Interviewer: The target is a bacterial DUF3467 domain-containing protein: MSKKTHKRNNDISKTLKSNDIENIYFNEFALGVSKNDVFMLLRRNGREEIILNASHITAKTFAIALNEAISNFEEETNQKIVVSEDIEKKIGASDKE

The starting minibinder is: MEEKKKYNVWAYAKSETEEYYIFRHLNTDITKKEAIKETNDLVKRLMGGEPYEVEMEVKEIKQ

A model of the two together, with the target as the first chain:
């Protein structure tokens, strides 16, 4: 059985990389919920990077915590992070499609 | 036709032994046909060769 080879980031910051954790960027994903667990397939520009599996409870807690963290960031910085639907509403270009 | 856009896809897939509630965020320009095909391919992998039913809703992400 061959070992799986992992690429490391060459420019590792001392806080996030202190434990030699892989740093993966994704901009696409698939989520799935089954009777047993939840998966999260993360992709970068159409290429599958990693699959994550979690219990229902862990996945739900993660989702709530992530949403709260983003909301706190928006409040603290007085910003609104715009998703695709919100972008269209703000510029008003697509109200009659 | 094959205009490339970004899509969110909801899918519900069920076999005798498995049931999945799936959401895909496809944030790379692709055609609607490709978005559907990739989602069907994912469901097929999840079902491991069992017969299954799938329902799918595809929504363009407006920029």
């Amino acid at each position: 059985m061959s070992k799986k080879t992992h690429k490391r980031n060459n420019d590792i910051s001392k806080t996030l990389k202190s434990n030699d954790i892989e740093n993966i960027y994704f901009n696409e994903f698939a989520l799935g919920v089954s009777k047993n667990d939840v998966f999260m397939l993360l992709r970068r520009n159409g290429r599958e990077e990693i699959i994550l599996n979690a219990s229902h409870i862990t996945a739900k807690t993660f989702a709530i915590a992530l949403n709260e963290a983003i909301s706190n960031f928006e409040e603290e910085t007085n910003q609104k992070i715009v998703v695709s639907e919100d972008i269209e509403k703000k510029i008003g270009a697509s109200d009659k499609e | 036709m094959e205009e490339k856009k970004k899509y969110n896809v909801w899918a519900y897939a069920k076999s005798e032994t498995e049931e999945y509630y799936i959401f895909r965020h496809l944030n790379t320009d692709i055609t609607k046909k490709e978005a559907i095909k990739e989602t069907n391919d994912l469901v097929k992998r999840l079902m491991g060769g069992e017969p299954y039913e799938v329902e799918m809703e595809v929504k363009e992400i407006k920029q």

Designer: All structures and binding outcomes here are computed, and none has experimental support.

Interviewer: What does the substitution I22S do?

Designer: Predicted affinity is lower. I22, on the binder's second strand, only grazes target L31 and G32, yet with serine the binder has no reliable placement. Isoleucine may support the strand itself. The starting design remains the parent sequence.

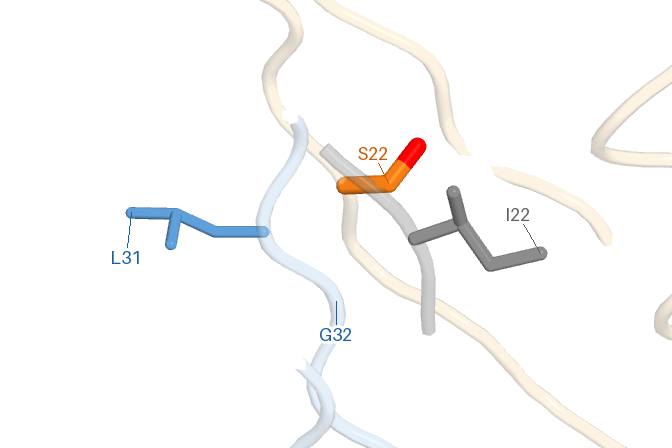
I22S near target L31 and G32, with the old side chain gray, the new one orange and target residues blue. In every panel, a dashed line is a polar contact in that particular model; the text goes by what most predictions agree on, which may be fewer bonds.

Interviewer: How about E19Q, F23Y, L42Y and K62R together?

Designer: That candidate underperforms in silico and is dropped. In the parent sequence, F23 rests against target F29 and forms a backbone hydrogen bond with target L31, while the other three make marginal contact. The candidate's placement is uncertain, so I cannot single out a cause.

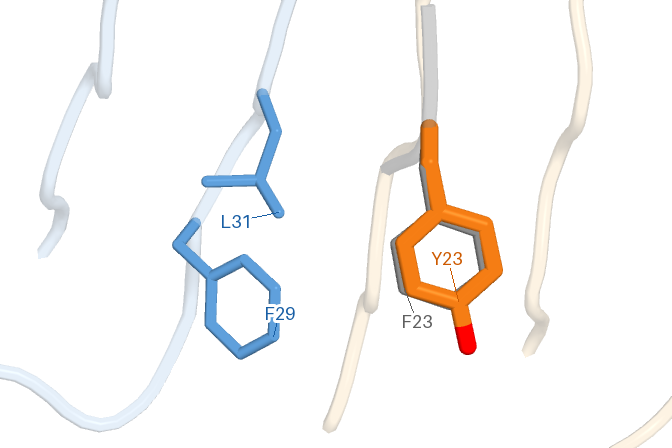
F23Y beside target F29 and L31, with the candidate overlaid on the earlier pose.

Interviewer: And R24M?

Designer: It is predicted to improve binding. Binder R24 lies against target A30 but close to target R43, another positive charge. Methionine keeps the A30 contact and probably relieves the repulsion. Binder N27 also gains a hydrogen bond to the backbone of target N27, and binder L42 settles against target F39. This becomes the parent sequence.

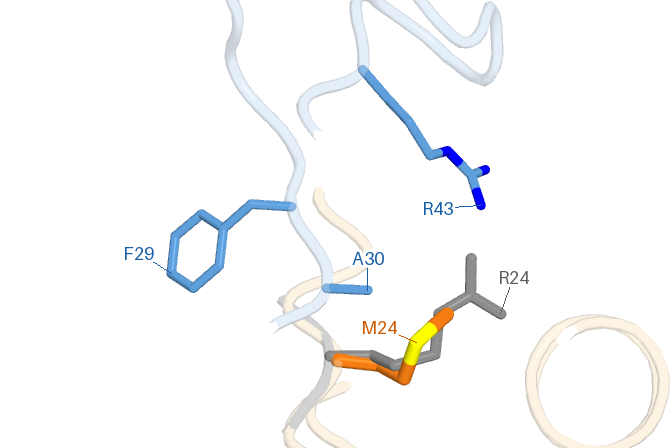
R24M near target F29, A30 and R43, with the old binder overlaid on the new pose.

Interviewer: What happens with Y20W and L26Q?

Designer: Predicted affinity falls, so neither is kept. On the second strand, Y20 contacts target S34 and F39, and tryptophan extends that to G32 and V33. Position 26 stays at the fringe of target E28 and R43. The broader contact does not explain the decline.

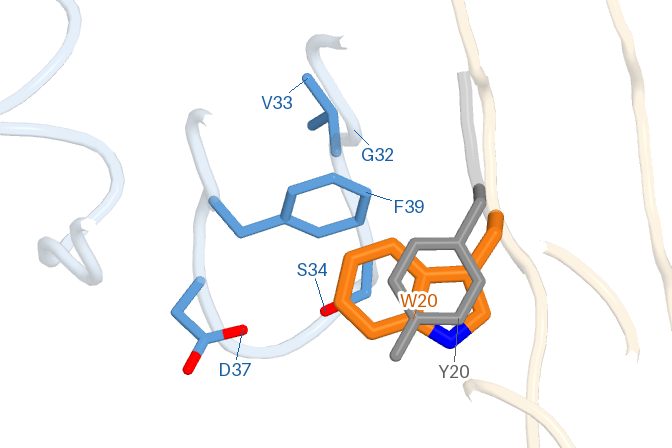
Y20W among target G32, V33, S34, D37 and F39.

Interviewer: What about Y21F?

Designer: Predicted affinity is essentially unchanged. Either residue bonds to target V33 through the backbone, so the hydroxyl seems dispensable. The parent sequence keeps tyrosine.

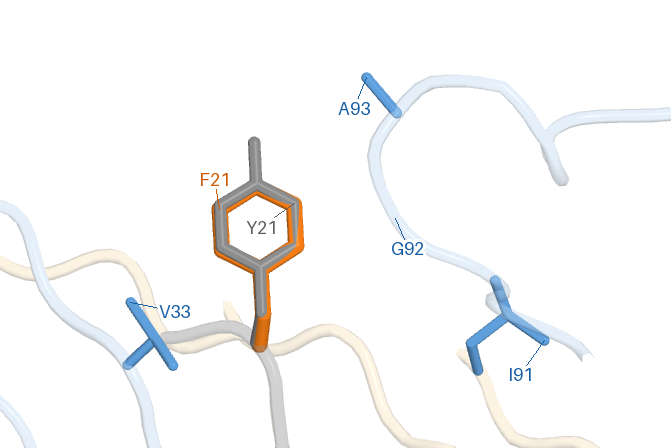
Y21F with target V33, I91, G92 and A93.

Interviewer: And E55L?

Designer: It performs about equally in silico and is not adopted. Neither side chain at this third-strand position engages the target consistently.

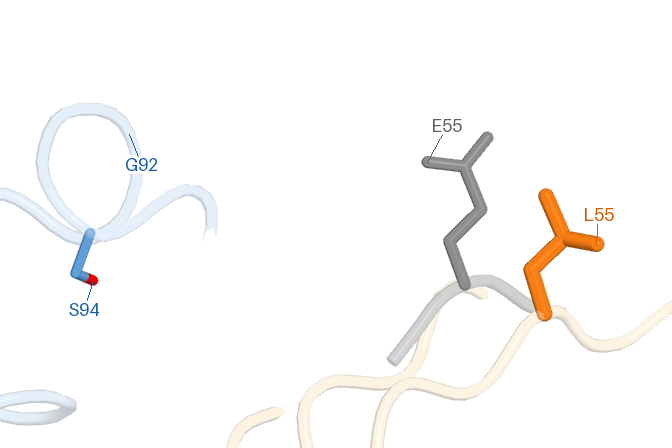
E55L with target G92 and S94.

Interviewer: What does Y20D do?

Designer: It is predicted to impair binding severely. The ring that covers target S34 and F39 is gone, and no dependable pose emerges. A short, charged side chain probably suits that partly hydrophobic patch poorly. The parent sequence stands.

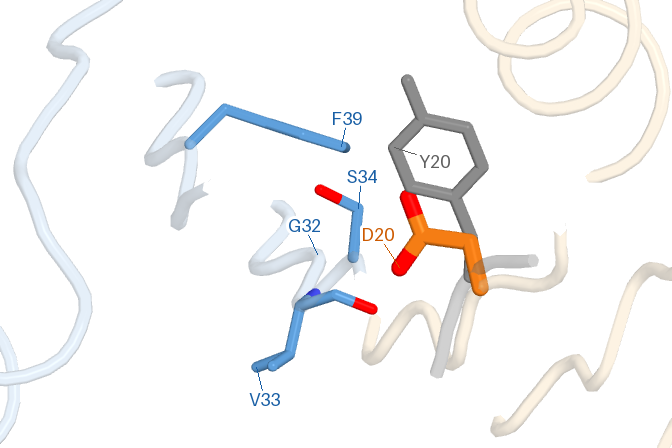
Y20D near target G32, V33, S34 and F39, with the candidate overlaid on the earlier pose.

Interviewer: How does Y20W fare with M24F?

Designer: The pair outperforms the parent sequence in silico and replaces it. W20 adds target G32, V33 and D37 to tyrosine's contacts. Where methionine meets target A30, F24 also reaches F29 and R43, and an aromatic ring can sit favorably beside arginine. Both plausibly cover more surface, but neither is tested alone.

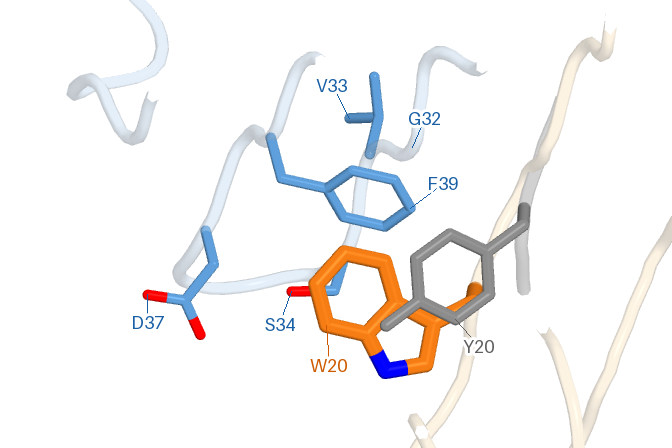
Y20W against target G32, V33, S34, D37 and F39.

Interviewer: What about E19A, H25T, L26F and K62F?

Designer: Predicted affinity is lower. T25 keeps histidine's backbone bond and contact with target F29, positions 19 and 26 remain peripheral, and F62, near the binder's end, picks up target I87. These contacts give no clear reason for the loss, and the candidate is set aside.

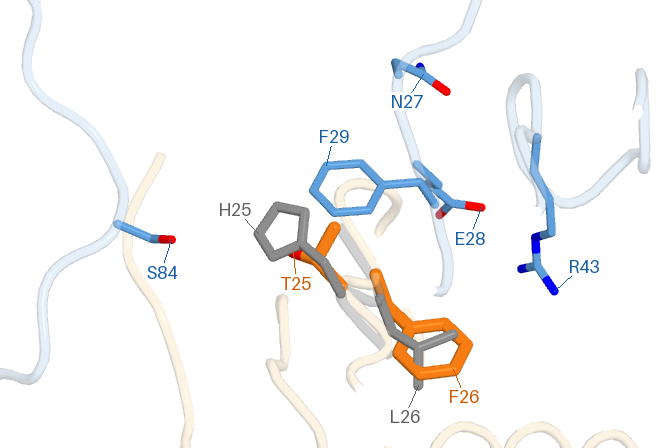
H25T and L26F with target N27, E28, F29, R43 and S84.

Interviewer: And L26K with T28N?

Designer: This candidate is predicted to impair binding. Lysine replaces a neutral residue with a positive charge near target R43. In the following loop, N28 keeps the backbone bond to target E28 and touches target N45, but loses threonine's additional hydrogen bond to E28. Either could be costly, and neither is retained.

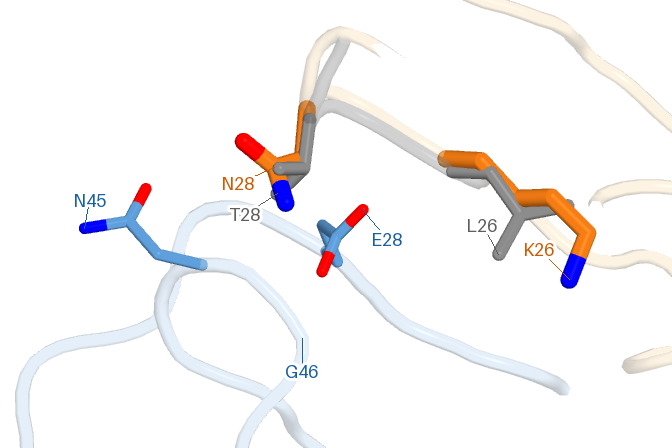
T28N and L26K near target E28, N45 and G46, with the old binder overlaid on the new pose.

Interviewer: What comes of E19Q, E38M, L46K and E60R?

Designer: They underperform in silico and are discarded. On the binder's helix, M38 loses glutamate's salt bridge to target R43, and K46 brings a charge to leucine's place against hydrophobic target F39. Q19 and R60 only brush the target. The helix changes are plausible causes, though not isolated.

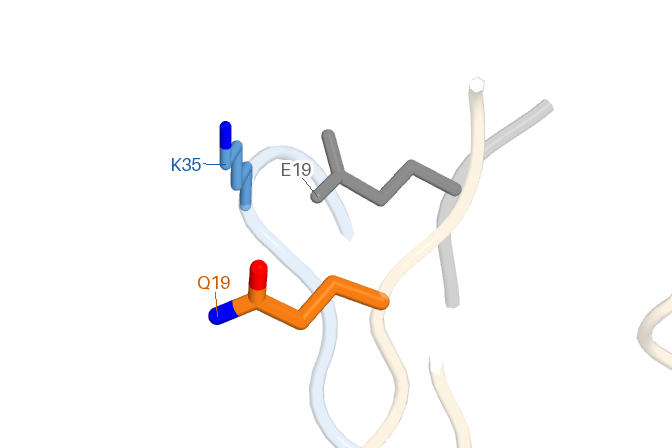
E19Q beside target K35.

Interviewer: How about E19R, Y21H, R45F and K62Q?

Designer: Predicted affinity drops. On the helix, F45 trades arginine's salt bridge with target E48 for contact with target F39, possibly a poor exchange. H21 preserves the backbone bond to target V33, R19 stays marginal, and Q62 loses a faint contact. The parent sequence is unchanged.

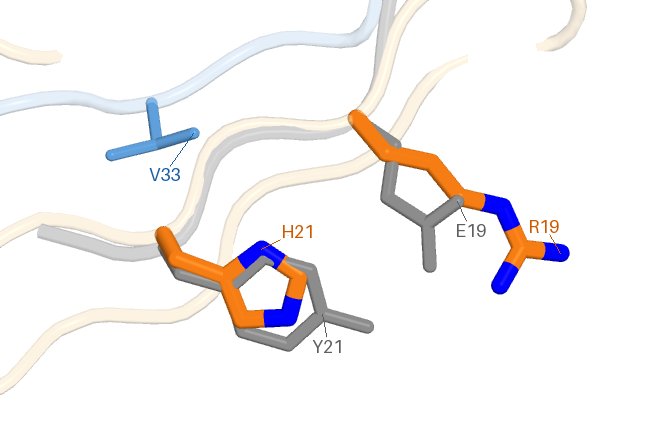
Y21H and E19R near target V33, with the old binder overlaid on the new pose.

Interviewer: And F24G, H25Q, N27R and K62H?

Designer: Predicted affinity is far lower. Glycine removes the ring lying across target F29, A30 and R43, and R27 loses asparagine's hydrogen bonds to target N27 and E28. Q25 still holds target F29 and H62 remains peripheral, but the pose shifts. Losing both anchors may explain it, and nothing is carried forward.

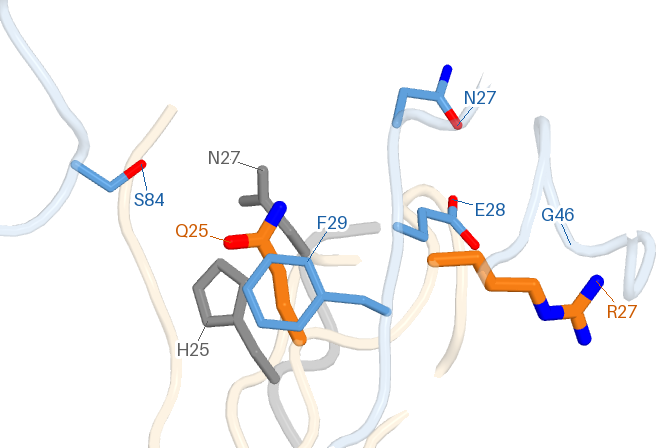
H25Q and N27R with target N27, E28, F29, G46 and S84.

Interviewer: What about F23I, F24E, H25L and K62N?

Designer: The candidate underperforms in silico and is not kept. E24 gains a salt bridge to target R43, but positions 23 and 24 both lose contact with target F29. The strand's backbone bonds survive, L25 still meets F29, and N62 contributes little. The new charge pair may not make up for the missing rings.

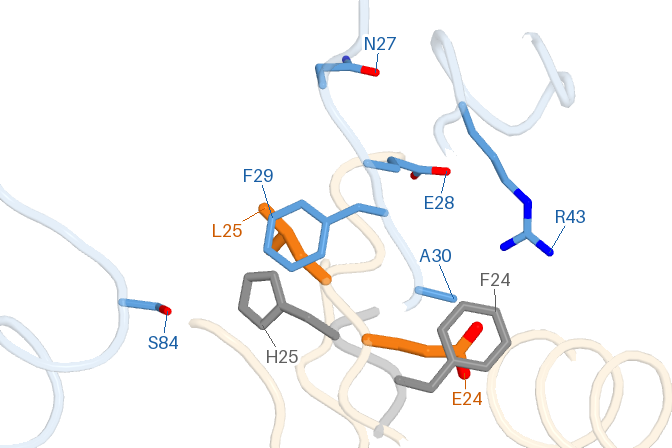
F24E and H25L with target N27, E28, F29, A30, R43 and S84.

Interviewer: How do L26F, E55S, E57K and I61F fare?

Designer: Together they are predicted to improve binding, giving a new parent sequence. In the terminal loop, F61 sits against target S84, which isoleucine only skims in the previous parent, and binder K59 gains contact with target E88. F26 stays peripheral, while S55 and K57 make no lasting contact. Removing two glutamates might ease the third strand's approach to acidic target residues, but the credit cannot be divided.

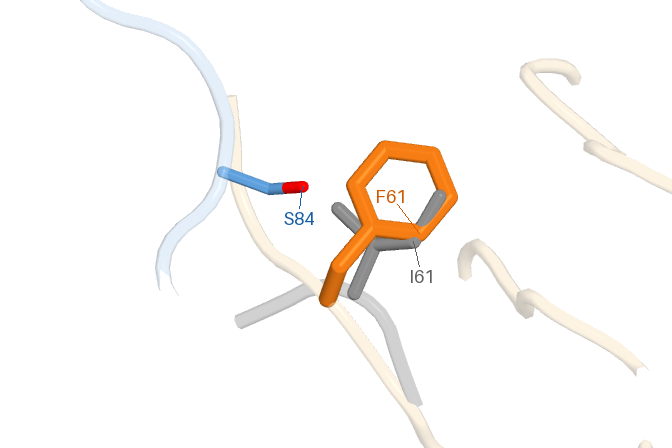
I61F beside target S84, with the old binder overlaid on the new pose.

Interviewer: What happens with W10E and F26R?

Designer: They are predicted to impair binding greatly, so the parent sequence stays. On the first strand, E10 loses tryptophan's light contact with target D86, while R26 puts a positive charge near target R43. Binder N27's bond to target N27 disappears, as does binder K59's contact with target E88.

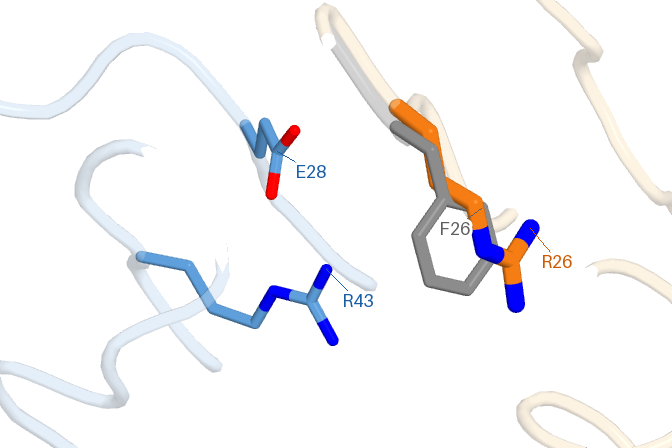
F26R near target E28 and R43.

Interviewer: And E19Y with F26R?

Designer: Predicted affinity is much lower, and the candidate is dropped. Y19 lies more closely against target S34 and K35 than glutamate does, but R26 again neighbors target R43, and the same binder N27 and K59 contacts vanish. Repulsion at 26 is the likely shared cause, consistent with the L26K candidate.

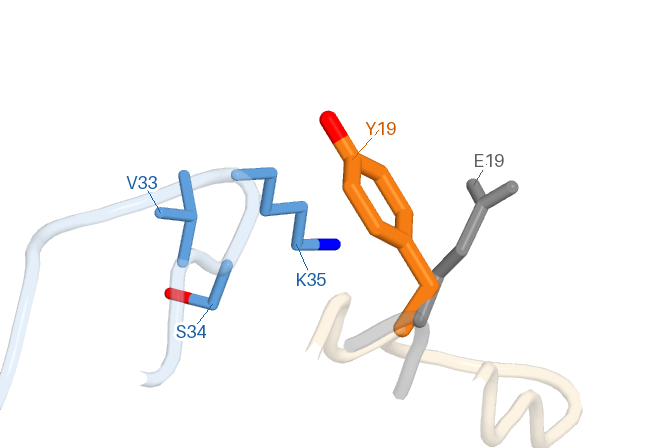
E19Y beside target V33, S34 and K35.

Interviewer: Which design is best overall?

Designer: The one carrying Y20W, R24F, L26F, E55S, E57K and I61F. Its predicted affinity is far higher than the starting design's, and its interface is confidently modelled: MEEKKKYNVWAYAKSETEEWYIFFHFNTDITKKEAIKETNDLVKRLMGGEPYEVSMKVKEFKQ

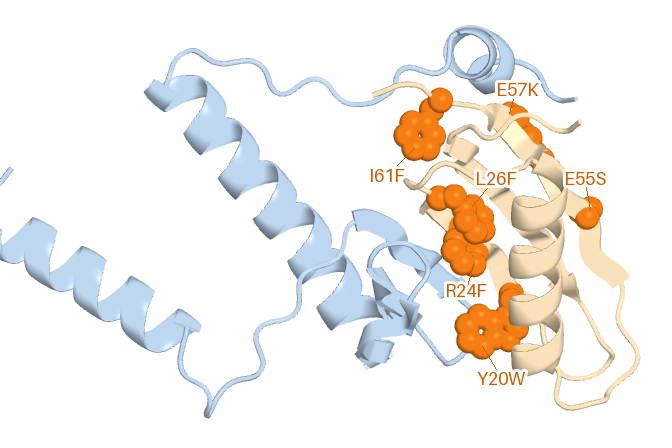
The final complex, with the target pale blue, the binder pale orange and side chains that differ from the start as orange spheres.

Interviewer: What does this target want from a binder?

Designer: The predictions favor a strand whose positions 21, 23 and 25 pair through the backbone with target V33, L31 and F29. They favor aromatic side chains at binder 20, over target G32 to S34 and F39, and at 23 and 24, around target F29, with isoleucine retained at 22. Binder N27 and T28 supply hydrogen bonds to target N27 and E28.

On the helix, the favored pattern is leucines at 42 and 46 against target F39, with salt bridges from binder E38 to target R43 and binder R45 to target E48. Binder K59 pairs with target E88 and F61 contacts target S84, though their separate value is untested.

The predictions argue against positive charge at binder 24 or 26, near target R43, and against short side chains replacing the rings at 20 and 24.